Designing a minibinder against a Natrinema twin-arginine translocation signal domain-containing protein

A binder at this site had to cover exposed aromatic rings while accommodating both acidic and basic side chains around them. The site lay across strands and loops of the target, a twin-arginine translocation signal domain-containing protein from Natrinema, and the 70-residue minibinder met it mainly with helices 1 and 4. All structures and binding effects described here were computed, and none was measured.

Target sequence: MSENDEGRSRRNVLKTSAATVAAGVGTVAAVGTASASDWGIDVGDQVQAWGDFGYAPGWENSDRSGEWTEINHSWAGYVQAIADDDGTTVYKVDWHKLDNDWWIADRFVREI

Starting binder: SYPVIWRQMLRDMRAVRGDPAGLRRIMEKYARRLGMEDNLAAVEKAAGGDINKETKNFQDAVYDFMVANQ

Co-folded model of the target and the binder:
């Protein structure tokens, strides 16, 4: 937690020099530090899948395409990357219960 | 129940994800079941023929509908 705060502070100091948030499909660079530095979820944060109906879709690709699976709302993992998909923030998460990282929309995750 | 329908829809869509016509049939099926035909039409129009965009946006619309009506 304190490392995340400290890392976020350092990230804020470097916020615009190394990072780019791409509009559109397939880009994963610099999310969290670009235009949304106060986002709340950043690379390295632990998140939990959550929702009202037990499962959320998880996708192979950051544009919510490709192979996909069901992410159980009680599963947790660490954010590996962040992207924008048509105005929706999506997170690539290294889910503890799964062998692969899967992208999930921000409405289906919360920081823990 | 909404949790059952939600999971069924996700599984049905996953089973045909490589088939745009199949995905459209599944979206139409669940739109009829939920009374969301107008929502699907709007999503389809906004997607401009991009089936992946249509599918993900319809999933979001269904989720919003179910949360609002549970």
């Amino acid at each position: 937690m304190s490392e995340n705060d400290e890392g976020r502070s350092r990230r804020n100091v470097l916020k615009t020099s190394a990072a780019t948030v791409a509009a559109g499909v397939g880009t994963v660079a610099a999310v969290g530090t670009a235009s949304a530095s106060d986002w709340g979820i950043d690379v390295g944060d632990q998140v939990q899948a959550w929702g009202d109906f037990g499962y959320a879709p998880g996708w192979e690709n950051s544009d919510r395409s490709g192979e996909w699976t069901e992410i159980n709302h009680s599963w947790a993992g660490y954010v590996q990357a962040i992207a924008d998909d048509d105005g929706t923030t999506v997170y690539k998460v290294d889910w503890h219960k799964l062998d692969n990282d899967w992208w999930i929309a921000d409405r289906f995750v919360r920081e823990i | 129940s909404y949790p059952v329908i939600w999971r069924q829809m996700l599984r049905d869509m996953r089973a045909v994800r490589g088939d745009p016509a199949g995905l459209r049939r599944i979206m139409e099926k669940y739109a009829r079941r939920l009374g969301m035909e107008d929502n699907l039409a709007a999503v389809e129009k906004a997607a401009g023929g991009d089936i992946n965009k249509e599918t993900k946006n319809f999933q979001d619309a269904v989720y919003d509908f179910m949360v609002a009506n549970q």

Each variant was made from, and compared with, the best design at that point, called the parent. Target residues are marked as such, and all others belong to the binder.

The first variant had tyrosine in place of Asp60, a helix 4 residue that formed salt bridges with target Arg64 and Arg107. It was predicted to bind worse. No reliable pose emerged, but removing a negative charge beside these arginines was a plausible cause.

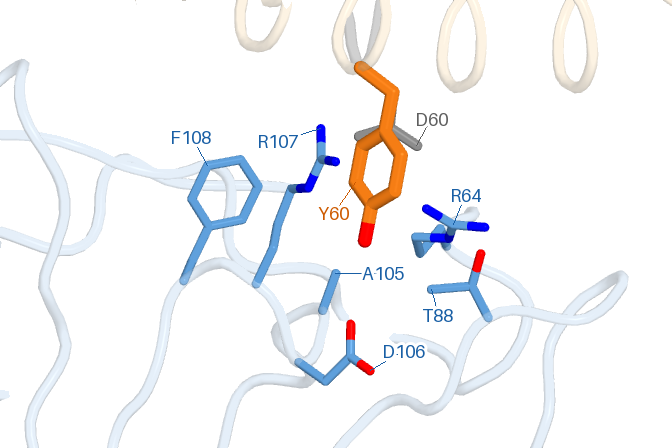
Tyrosine (orange) in place of Asp60 (gray), with target residues in blue, including Arg64 and Arg107. Here and below, any dashes link polar atoms that lie close in one sampled model; the text follows the consensus of the predictions, so the two can differ.

Tyrosine in place of Arg17 changed a loop residue that lay against target Glu67 and paired with its charge. This variant was predicted to bind better and became the parent. The ring rested on target Gly66 and Glu67, while Gln59 gained contact with target Trp59. The added packing apparently outweighed the salt bridge.

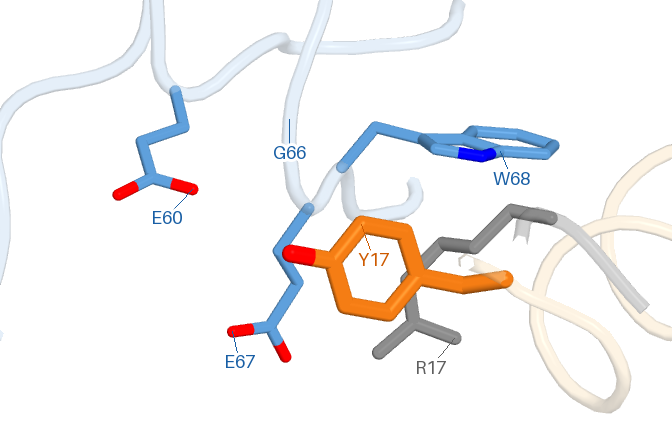
Tyrosine in place of Arg17, beside target Gly66, Glu67 and Trp68.

At the binder's C terminus came tyrosine in place of Gln70, which hydrogen-bonded to target Asp52 and touched target Phe53. Predicted binding was worse. Tyrosine kept the ring contact but dropped the hydrogen bond, which probably explained the loss.

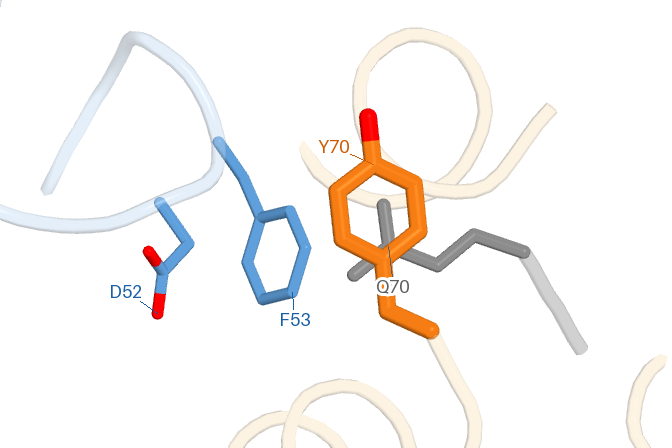
Tyrosine in place of Gln70, near target Asp52 and Phe53.

One variant combined threonine in place of Trp6, tryptophan in place of Leu10 and histidine in place of Lys56. On helix 1, Trp6 touched target Phe53 and Phe108 and hydrogen-bonded to the backbone of target Tyr55, while Leu10 sat among target Tyr55, Ala56, Pro57 and Trp68. On helix 4, Lys56 paired with target Asp85 and Asp86 and bonded to the backbone of target Asp63. The combination was predicted to bind far worse and could not be placed reliably. Lost aromatic packing, crowding and lost charge pairing could each have contributed.

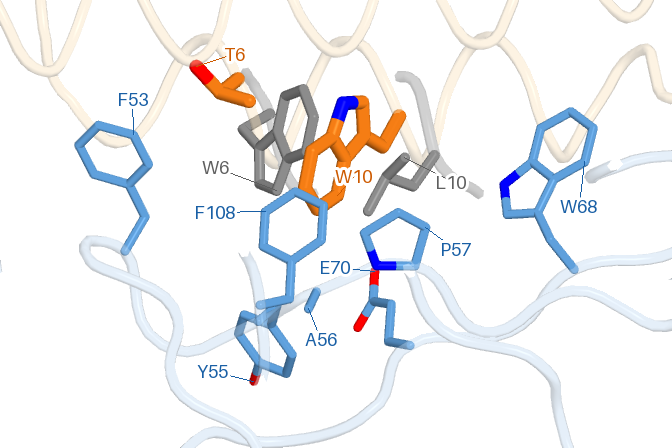
Tryptophan in place of Leu10 and threonine in place of Trp6, with target Phe53, Pro57 and Trp68.

Helix 4 then received threonine in place of Lys56, arginine in place of Tyr63 and isoleucine in place of Met66. Lys56 paired with the target aspartates, and Met66 touched target Phe53. Tyr63 lay against target Phe53, Arg107 and Phe108 and hydrogen-bonded to the backbone of target Asp52. Binding was predicted to be far worse, with no dependable pose. An arginine near target Arg107 may have been repelled, although its effect was not isolated.

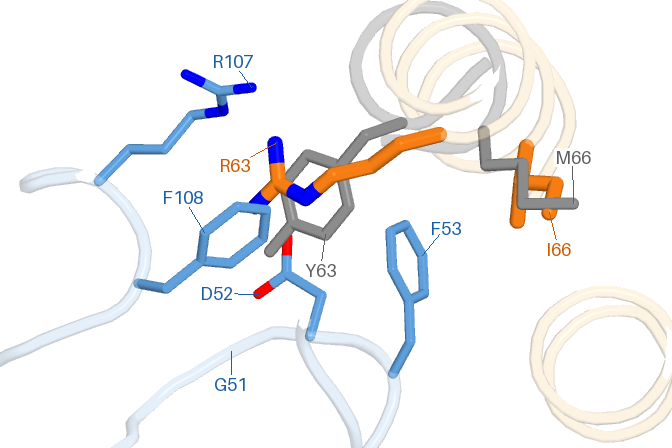
Arginine in place of Tyr63 and isoleucine in place of Met66, with target Phe53, Arg107 and Phe108.

Methionine in place of Arg7 altered a helix 1 residue that lay on target Tyr55, hydrogen-bonded to it and formed a salt bridge with target Glu70. The variant was predicted to bind worse. Methionine kept only the packing, Arg14 picked up the salt bridge, and Gln70 lost its bond to target Asp52. Position 7 seemed to need a hydrogen-bond donor.

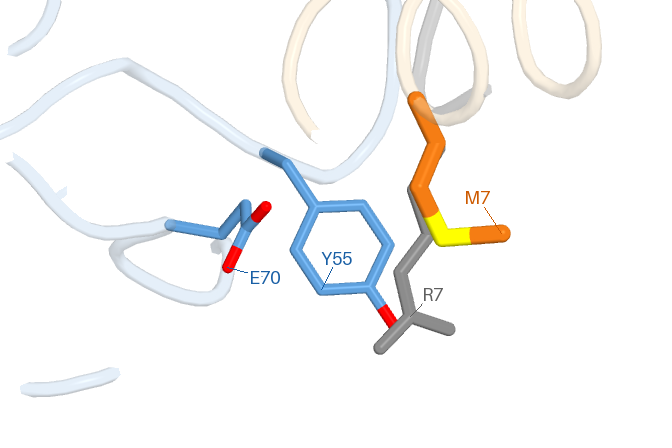
Methionine in place of Arg7, beside target Tyr55 and Glu70.

Valine in place of Tyr2, lysine in place of Pro3 and phenylalanine in place of Tyr63 were tried together. All the original residues touched target Phe53. This design was predicted to bind far worse, and its placement was uncertain. Weaker packing at the start of helix 1, or removal of the Tyr63 hydroxyl near target Asp52, might have been responsible.

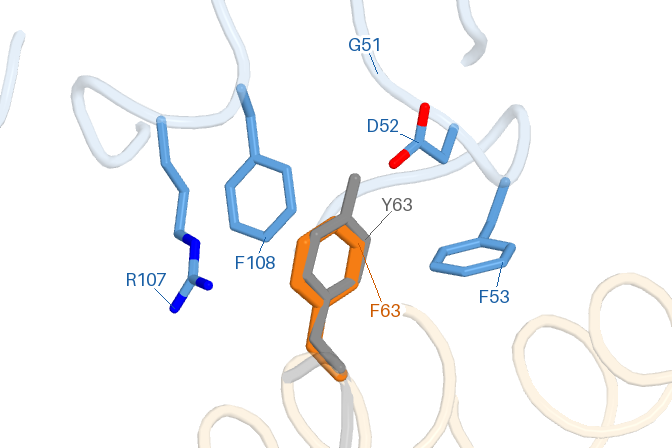
Phenylalanine in place of Tyr63, with target Asp52, Phe53 and Phe108.

Next came isoleucine in place of Gln59, which touched target Trp59 from helix 4. The variant was predicted to bind better, and the edit was kept. Isoleucine met the same ring, and its hydrocarbon side chain probably suited the indole better than a polar amide had.

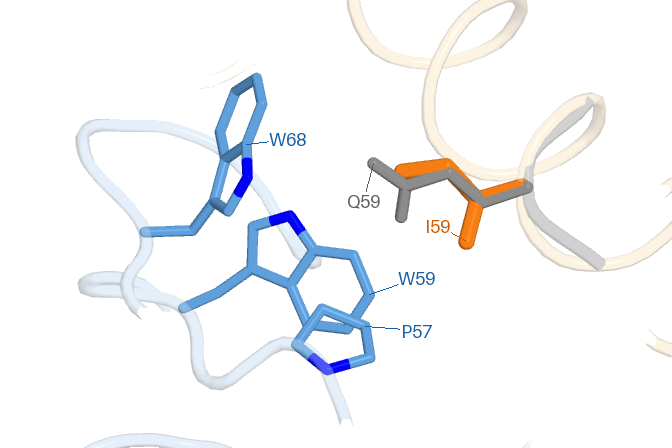
Isoleucine in place of Gln59, near target Pro57, Trp59 and Trp68.

Glutamine in place of Asn52 lengthened a helix 4 side chain resting on target Ser65. Predicted binding was about the same, so the parent stayed. The serine contact persisted and Val67 reached target Asp52, without evident benefit.

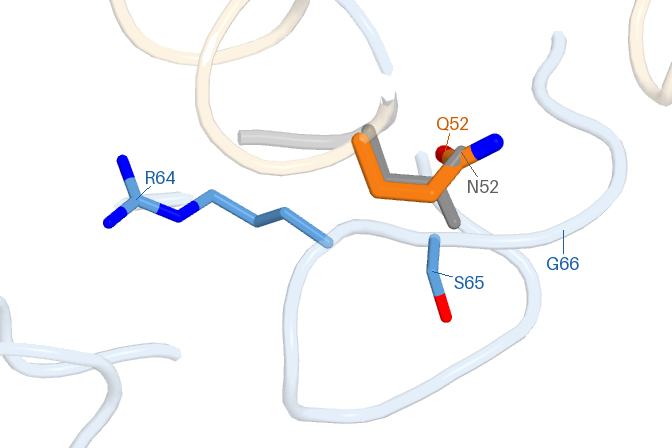
Glutamine in place of Asn52, beside target Arg64, Ser65 and Gly66.

Lysine in place of Glu44 was paired with valine in place of Thr55. Glu44, on helix 3, had no lasting target contact, and Thr55, on helix 4, only grazed target Trp68. The pair was predicted to bind better and was carried forward. Lys44 stayed off the interface, whereas Val55 packed against target Trp59 and Trp68. Leu10 gained a backbone hydrogen bond to target Trp68 and Val67 met target Asp52, though Arg11 lost its salt bridge to target Glu70. Nonpolar cover for the tryptophans was the likeliest benefit, but neither edit was tested alone.

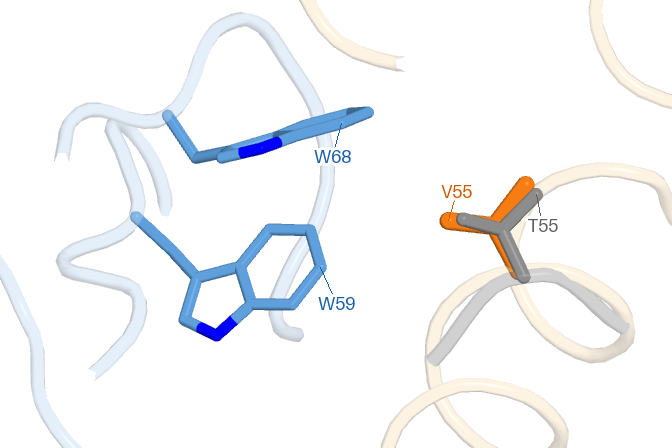
Valine in place of Thr55, with target Trp59 and Trp68.

Leucine in place of Arg7 and lysine in place of Tyr63 replaced the hydrogen-bond partners of target Tyr55 and Asp52, respectively. The variant was predicted to bind far worse. It gave no trustworthy pose, possibly because those bonds and the aromatic packing of Tyr63 were disturbed together.

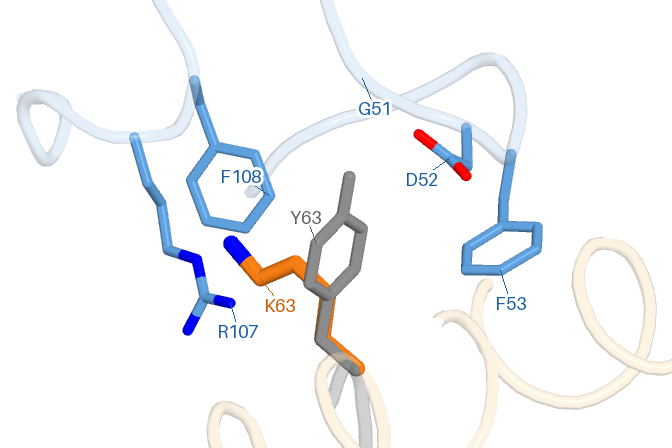
Lysine in place of Tyr63, laid onto the parent's pose near target Asp52, Phe53 and Arg107.

Glutamate in place of Ile26 put a charge on helix 2, at a position without regular target contact. It was predicted to bind better and joined the parent. Glu26 did not engage the target either. Arg11 regained its salt bridge with target Glu70, but the contacts offered no direct explanation.

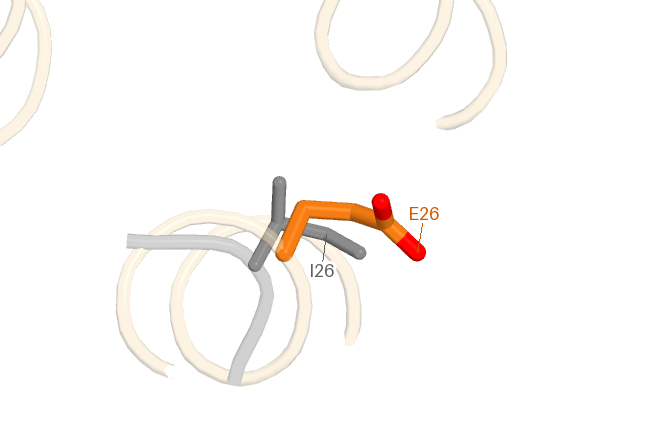
Glutamate in place of Ile26, with no target residue close enough to draw.

Helix 1 next took phenylalanine in place of Tyr2, asparagine in place of Pro3 and leucine in place of Met13. Tyr2 and Pro3 touched target Phe53, and Met13 touched target Trp68. The result was predicted to bind worse. The replacements kept those partners, but Val55 lost target Trp59 and Val67 lost target Asp52, suggesting a shift in how helix 4 sat.

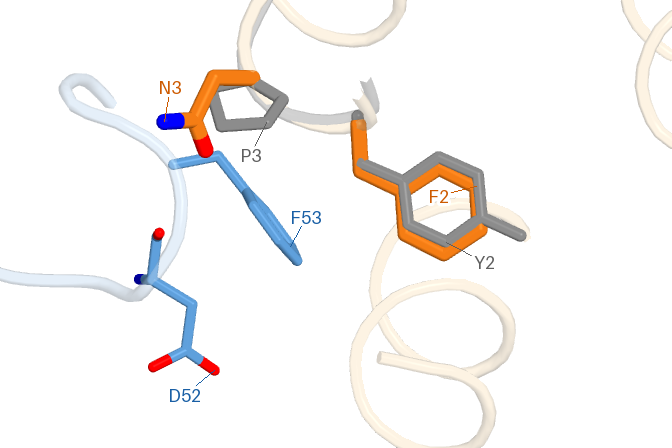
Asparagine in place of Pro3 and phenylalanine in place of Tyr2, near target Asp52 and Phe53.

Serine in place of Gln8 shortened a helix 1 residue with no consistent target partner. Predicted binding hardly changed, and the edit was dropped. Serine found no partner either, and the salt bridge between Arg11 and target Glu70 disappeared at little apparent cost.

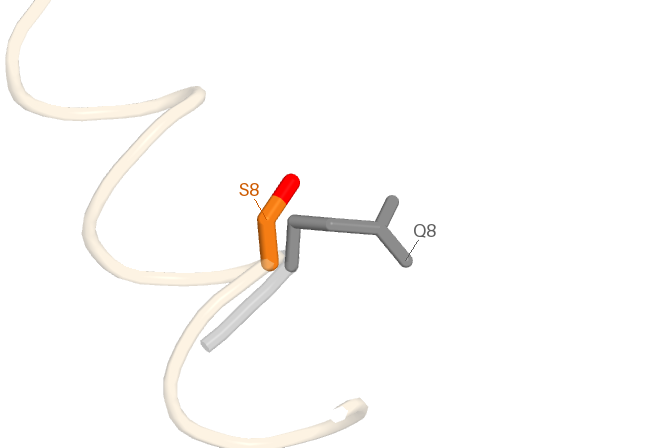
Serine in place of Gln8, with no target residue within drawing range.

Another variant joined phenylalanine in place of Tyr2, which touched target Phe53, with tyrosine in place of Asp60, which paired with target Arg64 and Arg107. It was predicted to bind worse. Phe2 kept its contact, while Tyr60 lay against target Pro57, Arg64 and Phe108 and hydrogen-bonded to target Trp59. Neighbouring contacts rearranged, and the new packing apparently failed to repay the lost salt bridges.

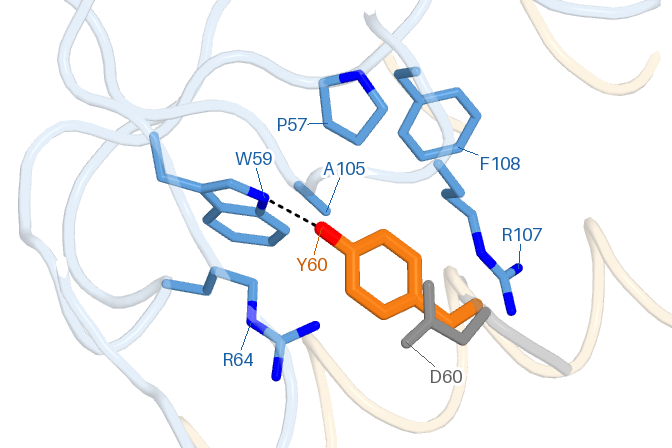
Tyrosine in place of Asp60, among target Pro57, Trp59, Arg64 and Arg107.

Lysine in place of Arg7 retained the positive charge that faced target Tyr55 and Glu70. The variant was predicted to bind about as well and was not adopted. Lysine kept the packing and hydrogen bond with target Tyr55, while the salt bridge passed to Arg14. Since methionine had also ceded that bridge, the hydrogen bond looked like the important difference.

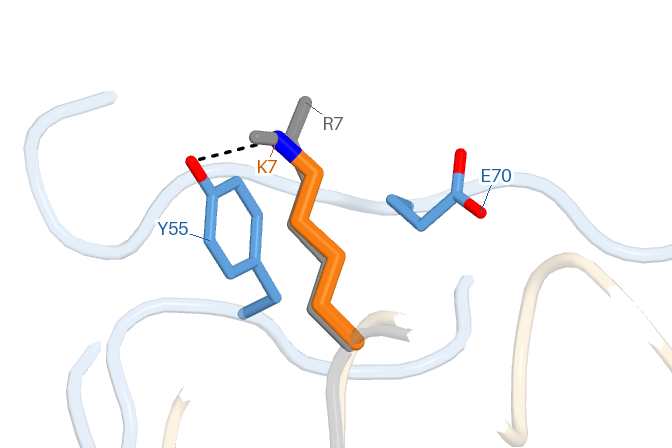
Lysine in place of Arg7, beside target Tyr55 and Glu70.

Lysine in place of Gly18, lysine in place of Asp38 and glutamate in place of Asp60 came together. Gly18, in a loop, and Asp38, on helix 3, lacked stable target contacts, while Asp60 paired with target Arg64 and Arg107. The variant was predicted to bind better and became the parent. Glu60 kept the salt bridges, and neither lysine engaged the target. Leu10 and Arg14 gained contact with target Glu70, and Ile59 with target Trp68, while Trp6 left target Phe108. Glutamate's reach may have helped, as may a more positive binder facing an acidic target.

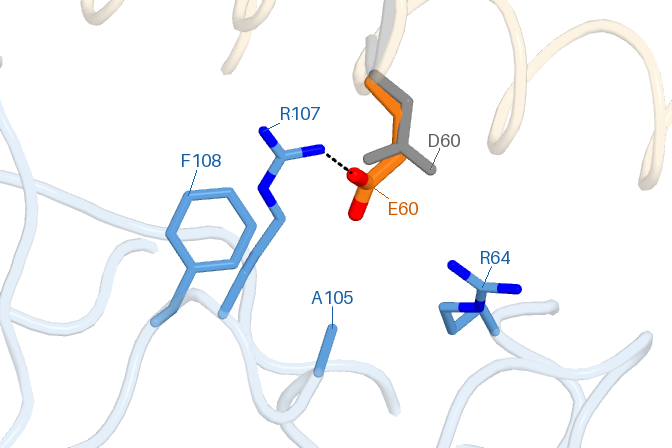
Glutamate in place of Asp60, with target Arg64 and Arg107.

Phenylalanine in place of Leu10 enlarged a residue that touched target Pro57 and Glu70 and made a backbone hydrogen bond to target Trp68. Binding was predicted to be worse. The ring met target Ala56 and Pro57, but the hydrogen bond vanished, as did the bridge from Arg14 to target Glu70. The space was probably too tight for a ring.

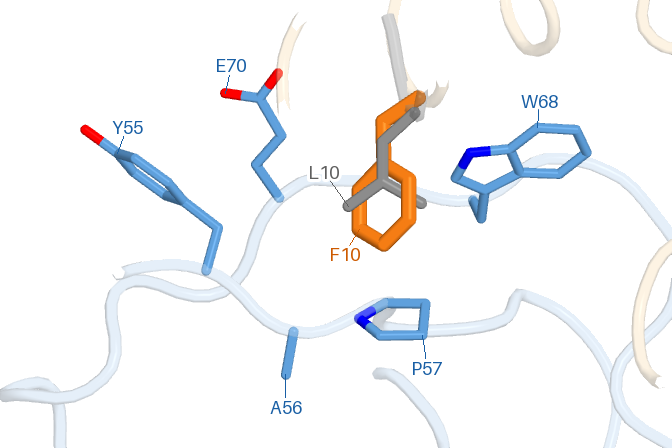
Phenylalanine in place of Leu10, among target Ala56, Pro57, Trp68 and Glu70.

Histidine in place of Asn52 revisited the contact with target Ser65. Predicted binding was essentially unchanged, and the parent was retained. Histidine touched the same serine, suggesting a tolerant position.

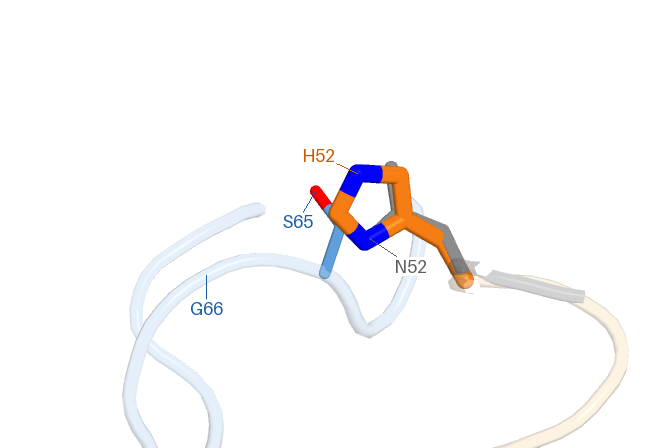
Histidine in place of Asn52, near target Ser65 and Gly66.

The best design carried Tyr17, Lys18, Glu26, Lys38, Lys44, Val55, Ile59 and Glu60. It was predicted to bind far better than the starting binder, with a confidently modelled interface.

Best design: SYPVIWRQMLRDMRAVYKDPAGLRREMEKYARRLGMEKNLAAVKKAAGGDINKEVKNFIEAVYDFMVANQ

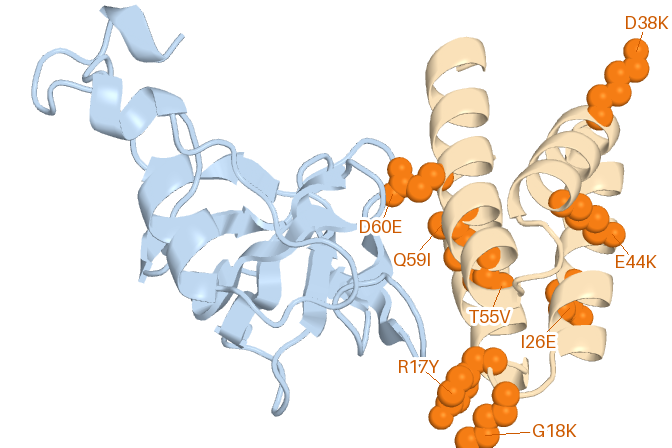
The whole complex, with the target pale blue, the binder pale orange and side chains changed from the start as orange spheres.

Overall, the predictions favored a binder that surrounded target Phe53 with Tyr2, Pro3, Trp6, Tyr63, Met66 and Val67, although edits to that cluster were only tested in combinations. They favored branched nonpolar side chains at binder positions 55 and 59 against target Trp59 and Trp68, leucine at 10, and tyrosine at 17 along the target loop. The preferred polar groups were an acid at 60 for target Arg64 and Arg107, arginine or lysine at 7 for target Tyr55, and glutamine at 70 for target Asp52, with Lys56 retained beside target Asp85 and Asp86. They disfavored aromatic replacements at binder positions 10, 60 and 70, a nonpolar side chain at 7, and every combination that removed Tyr63.